# Mutating a minibinder against a Bacillales sigma-70 factor

The target is a TIGR02954 family RNA polymerase sigma-70 factor from Bacillales: MKELNLIKKSIKGNKGCLEELLVINGDQLYRTAYLYVRNREDALDVVQETSYKAFLSIGKLKNEEFFLTWLTKILINCSYDVLKKSKKELPLNNMIELTADKREKREEILDLLEAINSLDKKHKNAIILFYFHDLPISEVANVMNIPESTVKTYLSRGKDRLKKLLGGMNCNGEKIISRSI

The starting design is a 68-residue minibinder: MKEFVKKFLEKYGPENLPALLLLVLIFMSDKKKKKKKGKGKDDEEELFEEERELMREAMKIYFEIARQ

Co-folded model of the target and the binder:
């Protein structure tokens, strides 16, 4: 396996091999980062920071089998770090911004993307990691440090919540019961 | 699938792939919920994996079209 051999050499200190691995995974790292930070410039910053931290710590990775999980954990942590920096540079009260001129052109886009980002952290992570980062349930469980059964629960609840936000469909039977006639 | 992705790209652009694929997931989950009544966990995981495979295919189509 070409990637497995690159990982083994990277663990042993071959910086060129790690660089090649980061290039191979670069598009996916970027796309996943974008889901968290929701703009191109911050997503590029996340990929850069992820790459930097990978270079600093790849030698601590004991087993090449854990490379994807390890890299993904770095990516998620960097995504939240960049997101926190963006909020500190802009007052949190900016949520009450008065101008709406630019919103109208992006209204439909923001509604769909905002639904993903309105999920609780645990549900958002499961949805992004499984469906968009394309990790099997076992790997999502490893990244999140939770049981596989919990990953499945978070996926199901996350999807139900998104249905409610986007389609008006109710995740609870209580609202539907009141309208059943 | 390719026609649905193409319409989405024309309306929303390439930066909204996550929202597109989430809509697909929502509609597919409705169909599979009916099949899951009375089924075991092995069936549930298989349904999740089918959804992930569909998402992977849709993302490939999306990026192929977006590059043009």
């Amino acid at each position: 396996m070409k990637e497995l051999n690159l990982i083994k050499k990277s663990i042993k200190g071959n910086k060129g091999c790690l660089e090649e691995l980061l290039v191979i995974n670069g598009d996916q790292l970027y796309r996943t980062a974008y889901l968290y930070v929701r703009n191109r410039e911050d997503a590029l910053d996340v990929v850069q920071e992820t790459s930097y931290k990978a270079f600093l710590s790849i030698g601590k990775l004991k087993n090449e089998e854990f490379f994807l999980t390890w890299l993904t954990k770095i990516l998620i942590n960097c995504s939240y770090d960049v997101l926190k920096k963006s909020k500190k540079e802009l007052p949190l009260n900016n949520m009450i911004e008065l101008t709406a001129d630019k919103r109208e052109k992006r209204e439909e886009i923001l509604d769909l993307l905002e639904a993903i980002n309105s999920l609780d952290k645990k549900h958002k992570n499961a949805i992004i990691l499984f469906y968009f980062h394309d990790l099997p349930i076992s790997e999502v469980a490893n990244v999140m440090n939770i049981p596989e059964s919990t990953v499945k629960t978070y996926l199901s609840r996350g999807k139900d919540r998104l249905k409610k936000l986007l389609g008006g469909m109710n995740c609870n039977g209580e609202k539907i019961i009141s309208r059943s006639i | 699938m390719k026609e649905f992705v193409k319409k989405f790209l024309e309306k929303y652009g390439p930066e909204n792939l996550p929202a597109l694929l989430l809509l697909v997931l929502i509609f597919m989950s409705d169909k599979k919920k009916k099949k899951k009544k009375g089924k075991g966990k092995d069936d549930e995981e298989e349904l999740f994996e089918e959804e992930r495979e569909l998402m992977r295919e849709a993302m490939k189509i999306y990026f192929e079209i977006a590059r043009q």

The site is largely helical. The binder's helix 2 lies against hydrophobic target residues, including L112, L113, I116 and L162. Helix 3 meets the target's aromatic F130, Y131 and F132, the acidic D134 in the adjoining loop, and the basic K152 and K159.

Every structure and binding effect described here is a computational prediction rather than a measurement. Below, residues belong to the binder unless marked as the target's. Each step mutates the current lead, the best design so far, and is compared with it.

## Step 1: N16L/L17F/F48D

What happens to binding when N16L/L17F/F48D is introduced?

Result: Predicted binding decreases, and the starting design remains the current lead. The F48 ring in helix 3 nestles among target F130, I137, K152, L155, S156 and K159. Aspartate retains only target F130 and a salt bridge to target K159, probably a poor exchange for that packing. Loop residue 16 also moves from target I109 to L113, residue 17 stops grazing target F132, and the binder shifts, so the blame may be shared.

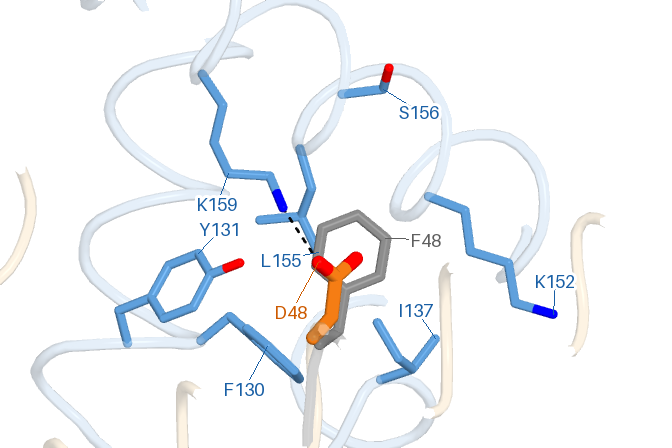
F48D beside target F130, L155 and K159, with the old side chain in gray, the new one in orange and target residues in blue. Only one of the repeated predictions is pictured each time, with dashes for its possible hydrogen bonds; the text counts only contacts that most of the models share.

## Step 2: I26W/R52L

Would you expect I26W/R52L to loosen the binder's hold?

Result: Yes, the predicted hold loosens greatly, and both mutations are dropped. In helix 3, R52 lies along target F130, L135 and P136 while forming a salt bridge and a backbone hydrogen bond with target D134. A leucine side chain can form neither bond. Tryptophan may also crowd the spot where I26, in helix 2, meets target L162 and K163. The variant cannot be placed reliably, so both explanations are inferences.

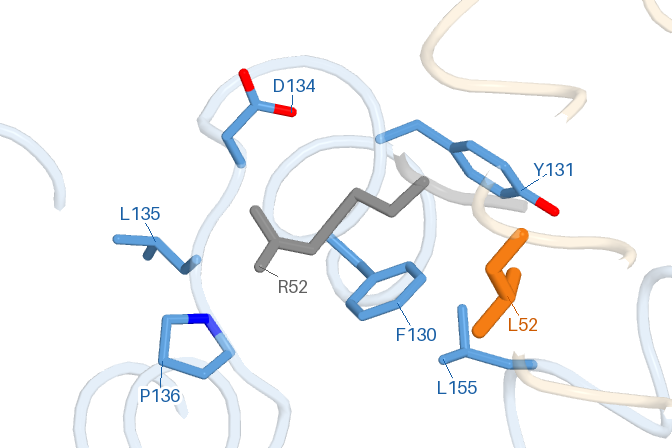
R52L beside target F130, D134, L135 and P136.

## Step 3: K11Y/R52L

Suppose K11Y/R52L were present. Would this be a poorer binder?

Result: Yes, a far poorer one is predicted, and the current lead stands. Again, no dependable binding arrangement emerges. K11, in helix 1, has no stable target contact to lose, so suspicion falls on the recurring R52L and its inability to bond with target D134, although that mutation is not tested alone.

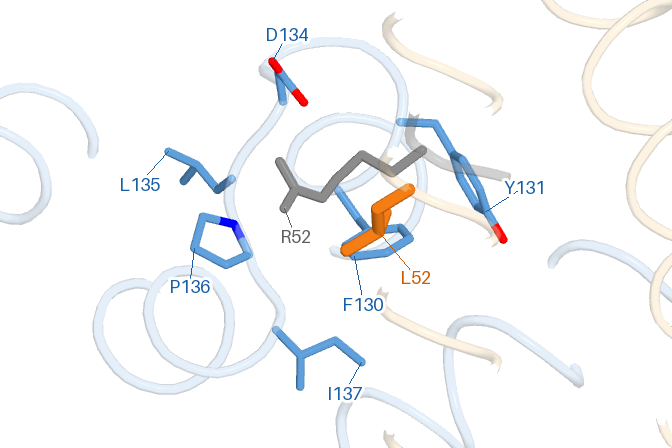
R52L near target F130 and D134, with the variant laid onto the earlier design's pose.

## Step 4: I26E/K33D

What is the verdict on I26E/K33D?

Result: Neutral, with predicted binding about unchanged, so neither mutation is kept. As the binder shifts, residue 26 leaves target L162 and K163 for target I177. Further along helix 2, residue 33 loses its salt bridge to target D160 but escapes the like charge of target K163. These gains and losses may cancel.

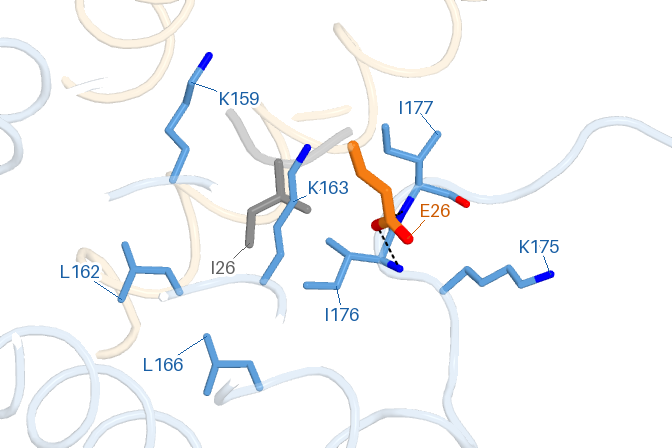
I26E with target L162, K163 and I177.

## Step 5: F4L/L22V

Does F4L/L22V leave the target more firmly bound?

Result: Yes, more firmly in the prediction, and this becomes the current lead. In helix 2, L22 touches target I116 and L162, whereas the shorter valine meets target L112, I116 and F132. The binder resettles and helix 1 joins in, with F8 against target I109 and Y12 hydrogen-bonding to target E108. Residue 4 has no lasting contact in either form, so a better hydrophobic fit at 22 is the likelier, though unproven, cause.

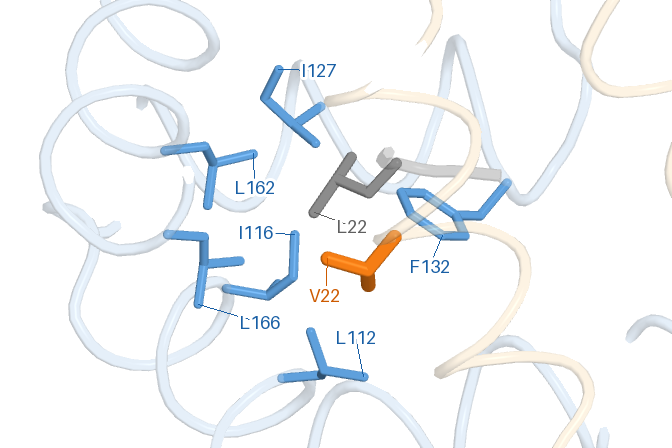
L22V among target L112, I116, F132 and L162.

## Step 6: E3D/A19G

How does binding respond to E3D/A19G?

Result: Computed binding decreases, and the pair is discarded. The A19 methyl group in helix 2 rests against target I109 and L112, which glycine scarcely reaches. Glycine probably costs both hydrophobic packing and helix stability. Residue 3, in helix 1, makes no consistent contact before or after.

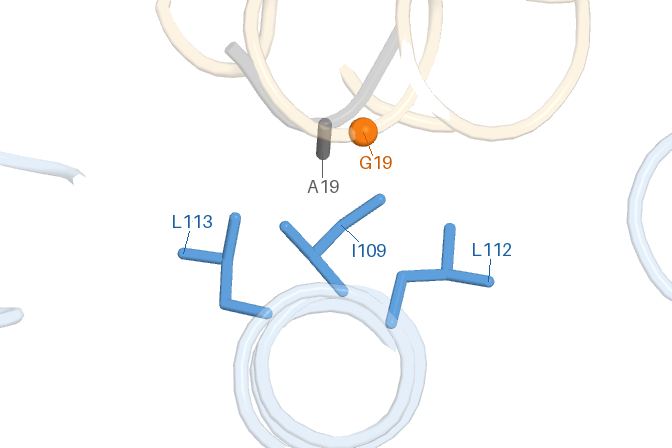
A19G beside target I109, L112 and L113.

## Step 7: I26H/R52M/R56Q

Should I26H/R52M/R56Q loosen the binder's grip?

Result: Yes, the modelled grip loosens sharply, and the current lead stays. R52 and R56 both form salt bridges with target D134, and their replacements are uncharged. Histidine also brings polarity to where I26 meets target L162 and L166. The new contacts are too uncertain to read, but leaving target D134 without a positive partner is a plausible cause.

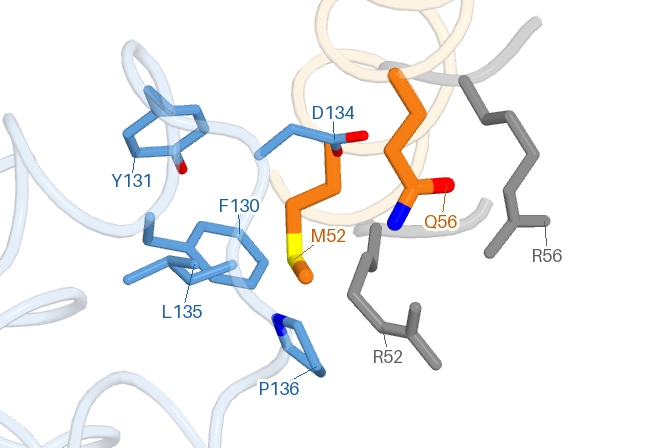
R52M/R56Q near target F130, D134 and P136.

## Step 8: F27I/F48T

With F27I/F48T in place, would the design bind less well?

Result: Yes, far less well by prediction, so it is set aside. F27, in helix 2, has no steady partner, but F48 fills the space between target F130, I137, K152 and L155. Threonine is probably too small to do so, and both new residues are beta-branched, which helices tend to disfavor. No trustworthy complex is available to check either idea.

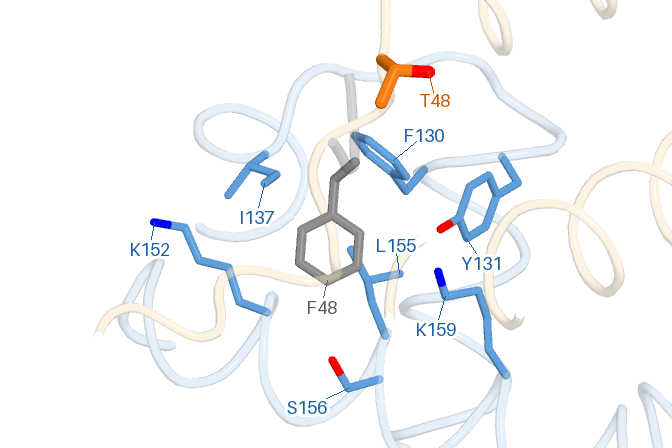
F48T near target F130, I137 and L155, with the variant superimposed on the earlier design's pose.

## Step 9: P18E/R52K

How should P18E/R52K be judged?

Result: Favorable, as predicted binding improves, and both mutations enter the current lead. K52 preserves the salt bridge to target D134 and hydrogen-bonds to the backbone of target F130 and L135. In helix 2, E18 keeps proline's contacts with target Y34 and L35 and adds target R31, whose positive charge may suit glutamate. Either mutation could supply the gain.

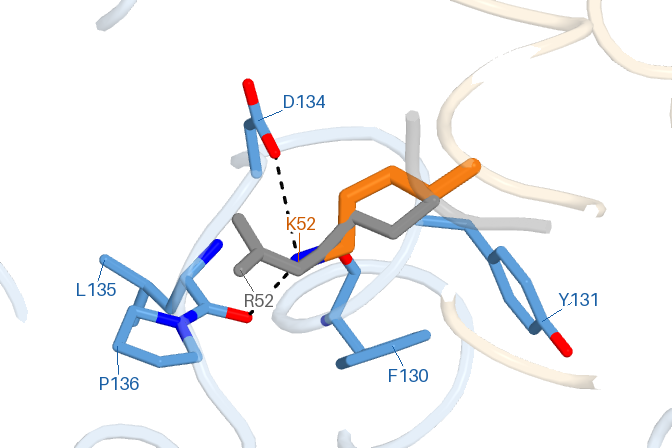
R52K beside target F130, D134 and L135.

## Step 10: L4F/E18D/M59R

Is the target held more firmly with L4F/E18D/M59R?

Result: No, it is predicted to be held less firmly, and nothing carries forward. The shorter D18 keeps target L35 but loses target R31 and Y34. In helix 3, M59 only brushes target R31, and arginine puts a like charge beside it. Lost reach and repulsion may both contribute, while F4 gains just a glancing contact with target I177.

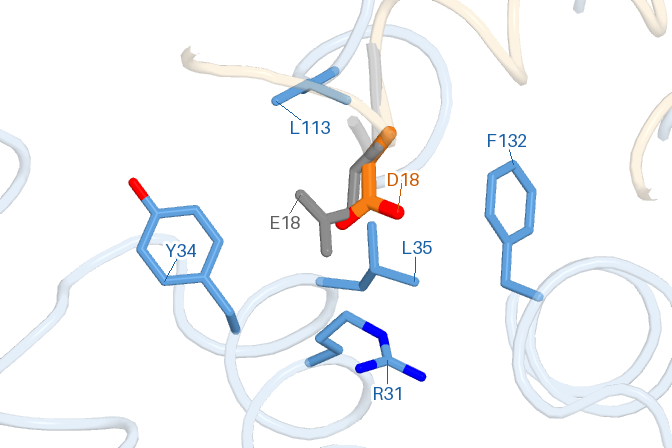
E18D with target R31, Y34 and L35.

## Step 11: L23I/E44M/E51L

What does introducing L23I/E44M/E51L do to binding?

Result: Predicted binding falls steeply, and the current lead is retained. In helix 3, E51 hydrogen-bonds to target Y131 and pairs with the charge of target K159, roles leucine cannot fill. L23, in helix 2, lies against target L112 and I176, while E44 merely skims target K152 and S156. E51L is a reasonable suspect, but the variant's placement is unresolved and the mutations cannot be separated.

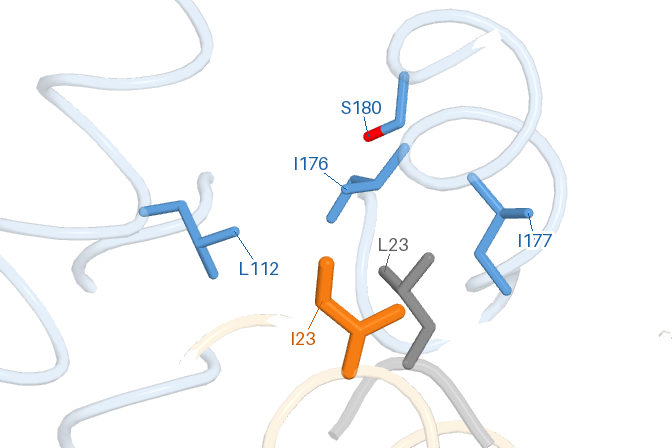
L23I near target L112, I176 and I177.

## Step 12: L20F/F27R/K32Q

Would you expect L20F/F27R/K32Q to weaken the hold?

Result: No, the computed hold tightens, and this becomes the current lead. F27, which by now touches target I177, gives way to an arginine that hydrogen-bonds to the backbone of target I181, the chain's last residue. L23 also gains contact with target I181. Residues 20 and 32, both in helix 2, have no stable contacts before or after, so R27 offers the most direct explanation, though it is not isolated.

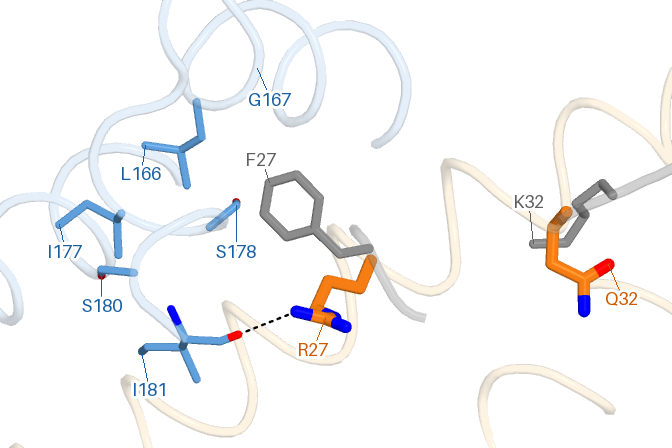
F27R/K32Q with target I177, S180 and I181.

## Step 13: K31E/E49L

Suppose the binder carried K31E/E49L. Would it be a poorer binder?

Result: No, it is predicted to be about as good, and the current lead is unchanged. Residue 31, in helix 2, has no regular partner with either charge. In helix 3, E49 leans on target F130 and leucine only grazes it, suggesting that this contact matters little.

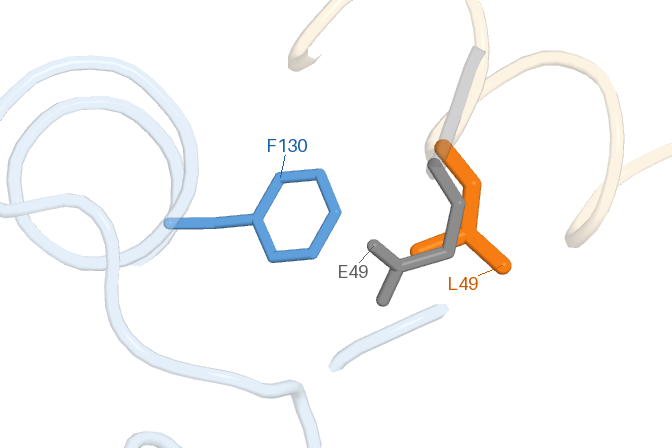
E49L beside target F130.

## Step 14: N16I/R27I

What is the verdict on N16I/R27I?

Result: Unfavorable, with much weaker predicted binding, so the pair is dropped. Residue 16 touches target I109 in either form. I27 loses arginine's hydrogen bond to target I181 and just brushes target G173, while L23 parts from target I181 and F8 from target I109. Releasing the target's tail may explain the drop, although isoleucine could also strain the loop at 16.

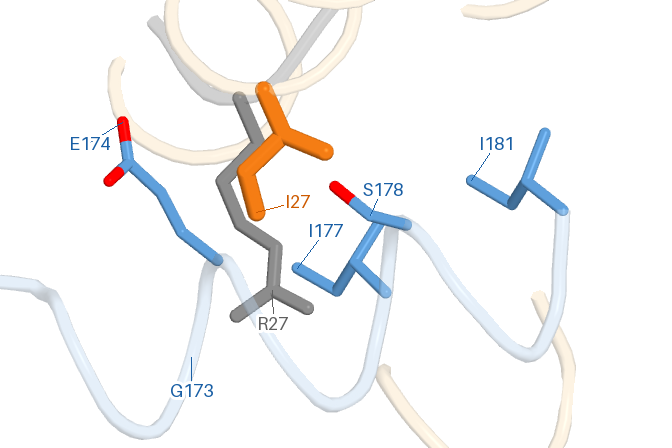
R27I with target G173, I177 and I181.

## Step 15: I26Q/M55I

Does I26Q/M55I bind the target more firmly than the current lead?

Result: No, far less firmly in the model, and it is not kept. Q26 still touches target L166 and adds target K163, while I55, in helix 3, retains methionine's partners, target Y131 and F132. Elsewhere, V22 loses target F132 and K11 loses target K105, but K33 gains a salt bridge to target D160. These contacts do not readily explain so large a decline.

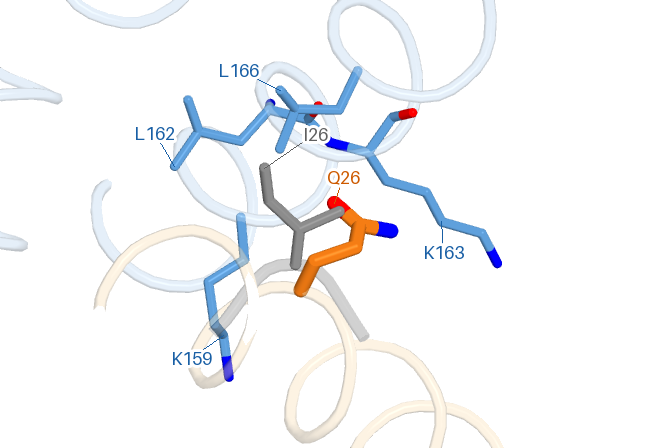
I26Q beside target K163 and L166.

## Step 16: K33Y/K36L/F48W

What happens to binding with K33Y/K36L/F48W?

Result: Predicted binding stays about level, so the current lead remains. W48 keeps most of phenylalanine's neighbors, exchanging target K159 for I137, which suggests room for a larger ring. In helix 2, Y33 replaces a like-charge encounter with packing against target K163, while L36 gives up a hydrogen bond to target S156. These effects may offset one another.

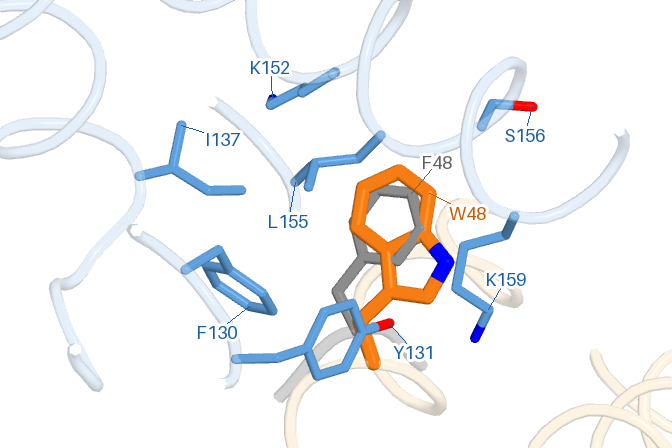
F48W among target F130, I137, K152 and L155.

## Step 17: E18K/V22L/L25K

Would E18K/V22L/L25K loosen the binder's hold?

Result: Yes, the predicted hold loosens greatly, and the mutations are rejected. With no credible placement for the variant, only the old contacts offer clues. K18 may repel target R31, and K25 would put a charge where leucine covers target Y131 and F132. Leucine also restores bulk where V22 fits against target L112, I116 and F132.

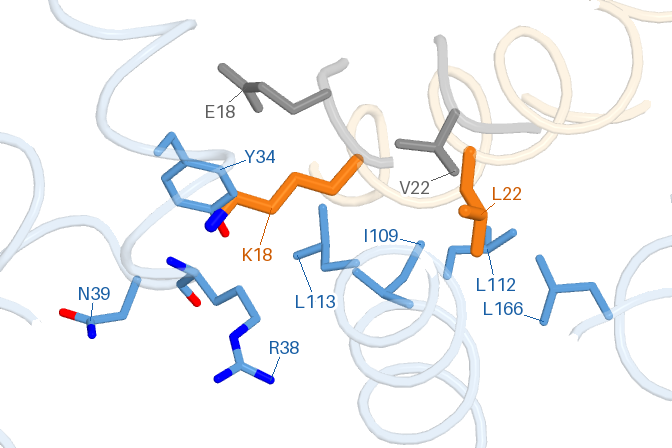
E18K/V22L with target Y34, L112 and L113, the variant overlaid on the earlier design's pose.

## The final design

The best design comes from step 12 and carries F4L/P18E/L20F/L22V/F27R/K32Q/R52K. It is predicted to bind far better than the start, with a confidently modelled interface.

Its sequence is: MKELVKKFLEKYGPENLEAFLVLVLIRMSDKQKKKKKGKGKDDEEELFEEEKELMREAMKIYFEIARQ

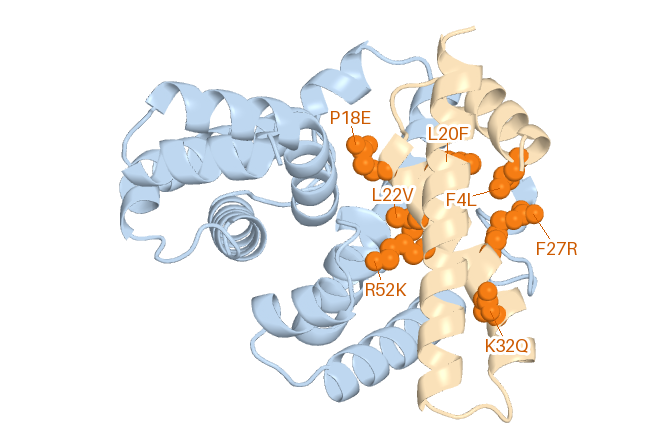
The whole final complex, with the target in pale blue, the binder in pale orange and side chains that differ from the start as orange spheres.

## What this target wants from a binder

Because the mutations come in groups, preferences at single positions are inferences. On helix 3, the predictions favor an aromatic ring at 48 against target F130 and L155, and positive residues at 52 and probably 56 beside target D134. They also favor keeping E51 for target Y131 and K159, and M55 against target Y131 and F132.

On helix 2, they favor glutamate at 18 near target R31, alanine at 19 and valine at 22 against the hydrophobic patch around target L112, and leucines at 23 and 25. Arginine at 27 reaches the backbone of the target's tail, while F8 and Y12 on helix 1 extend the interface over target I109.

Positions 31, 33, 36 and 49 appear tolerant. The predictions disfavor small polar residues at 48, uncharged ones at 51 or 52, glycine at 19, isoleucine at 27, and positive charges facing target R31 or the aromatic rings beside binder position 25.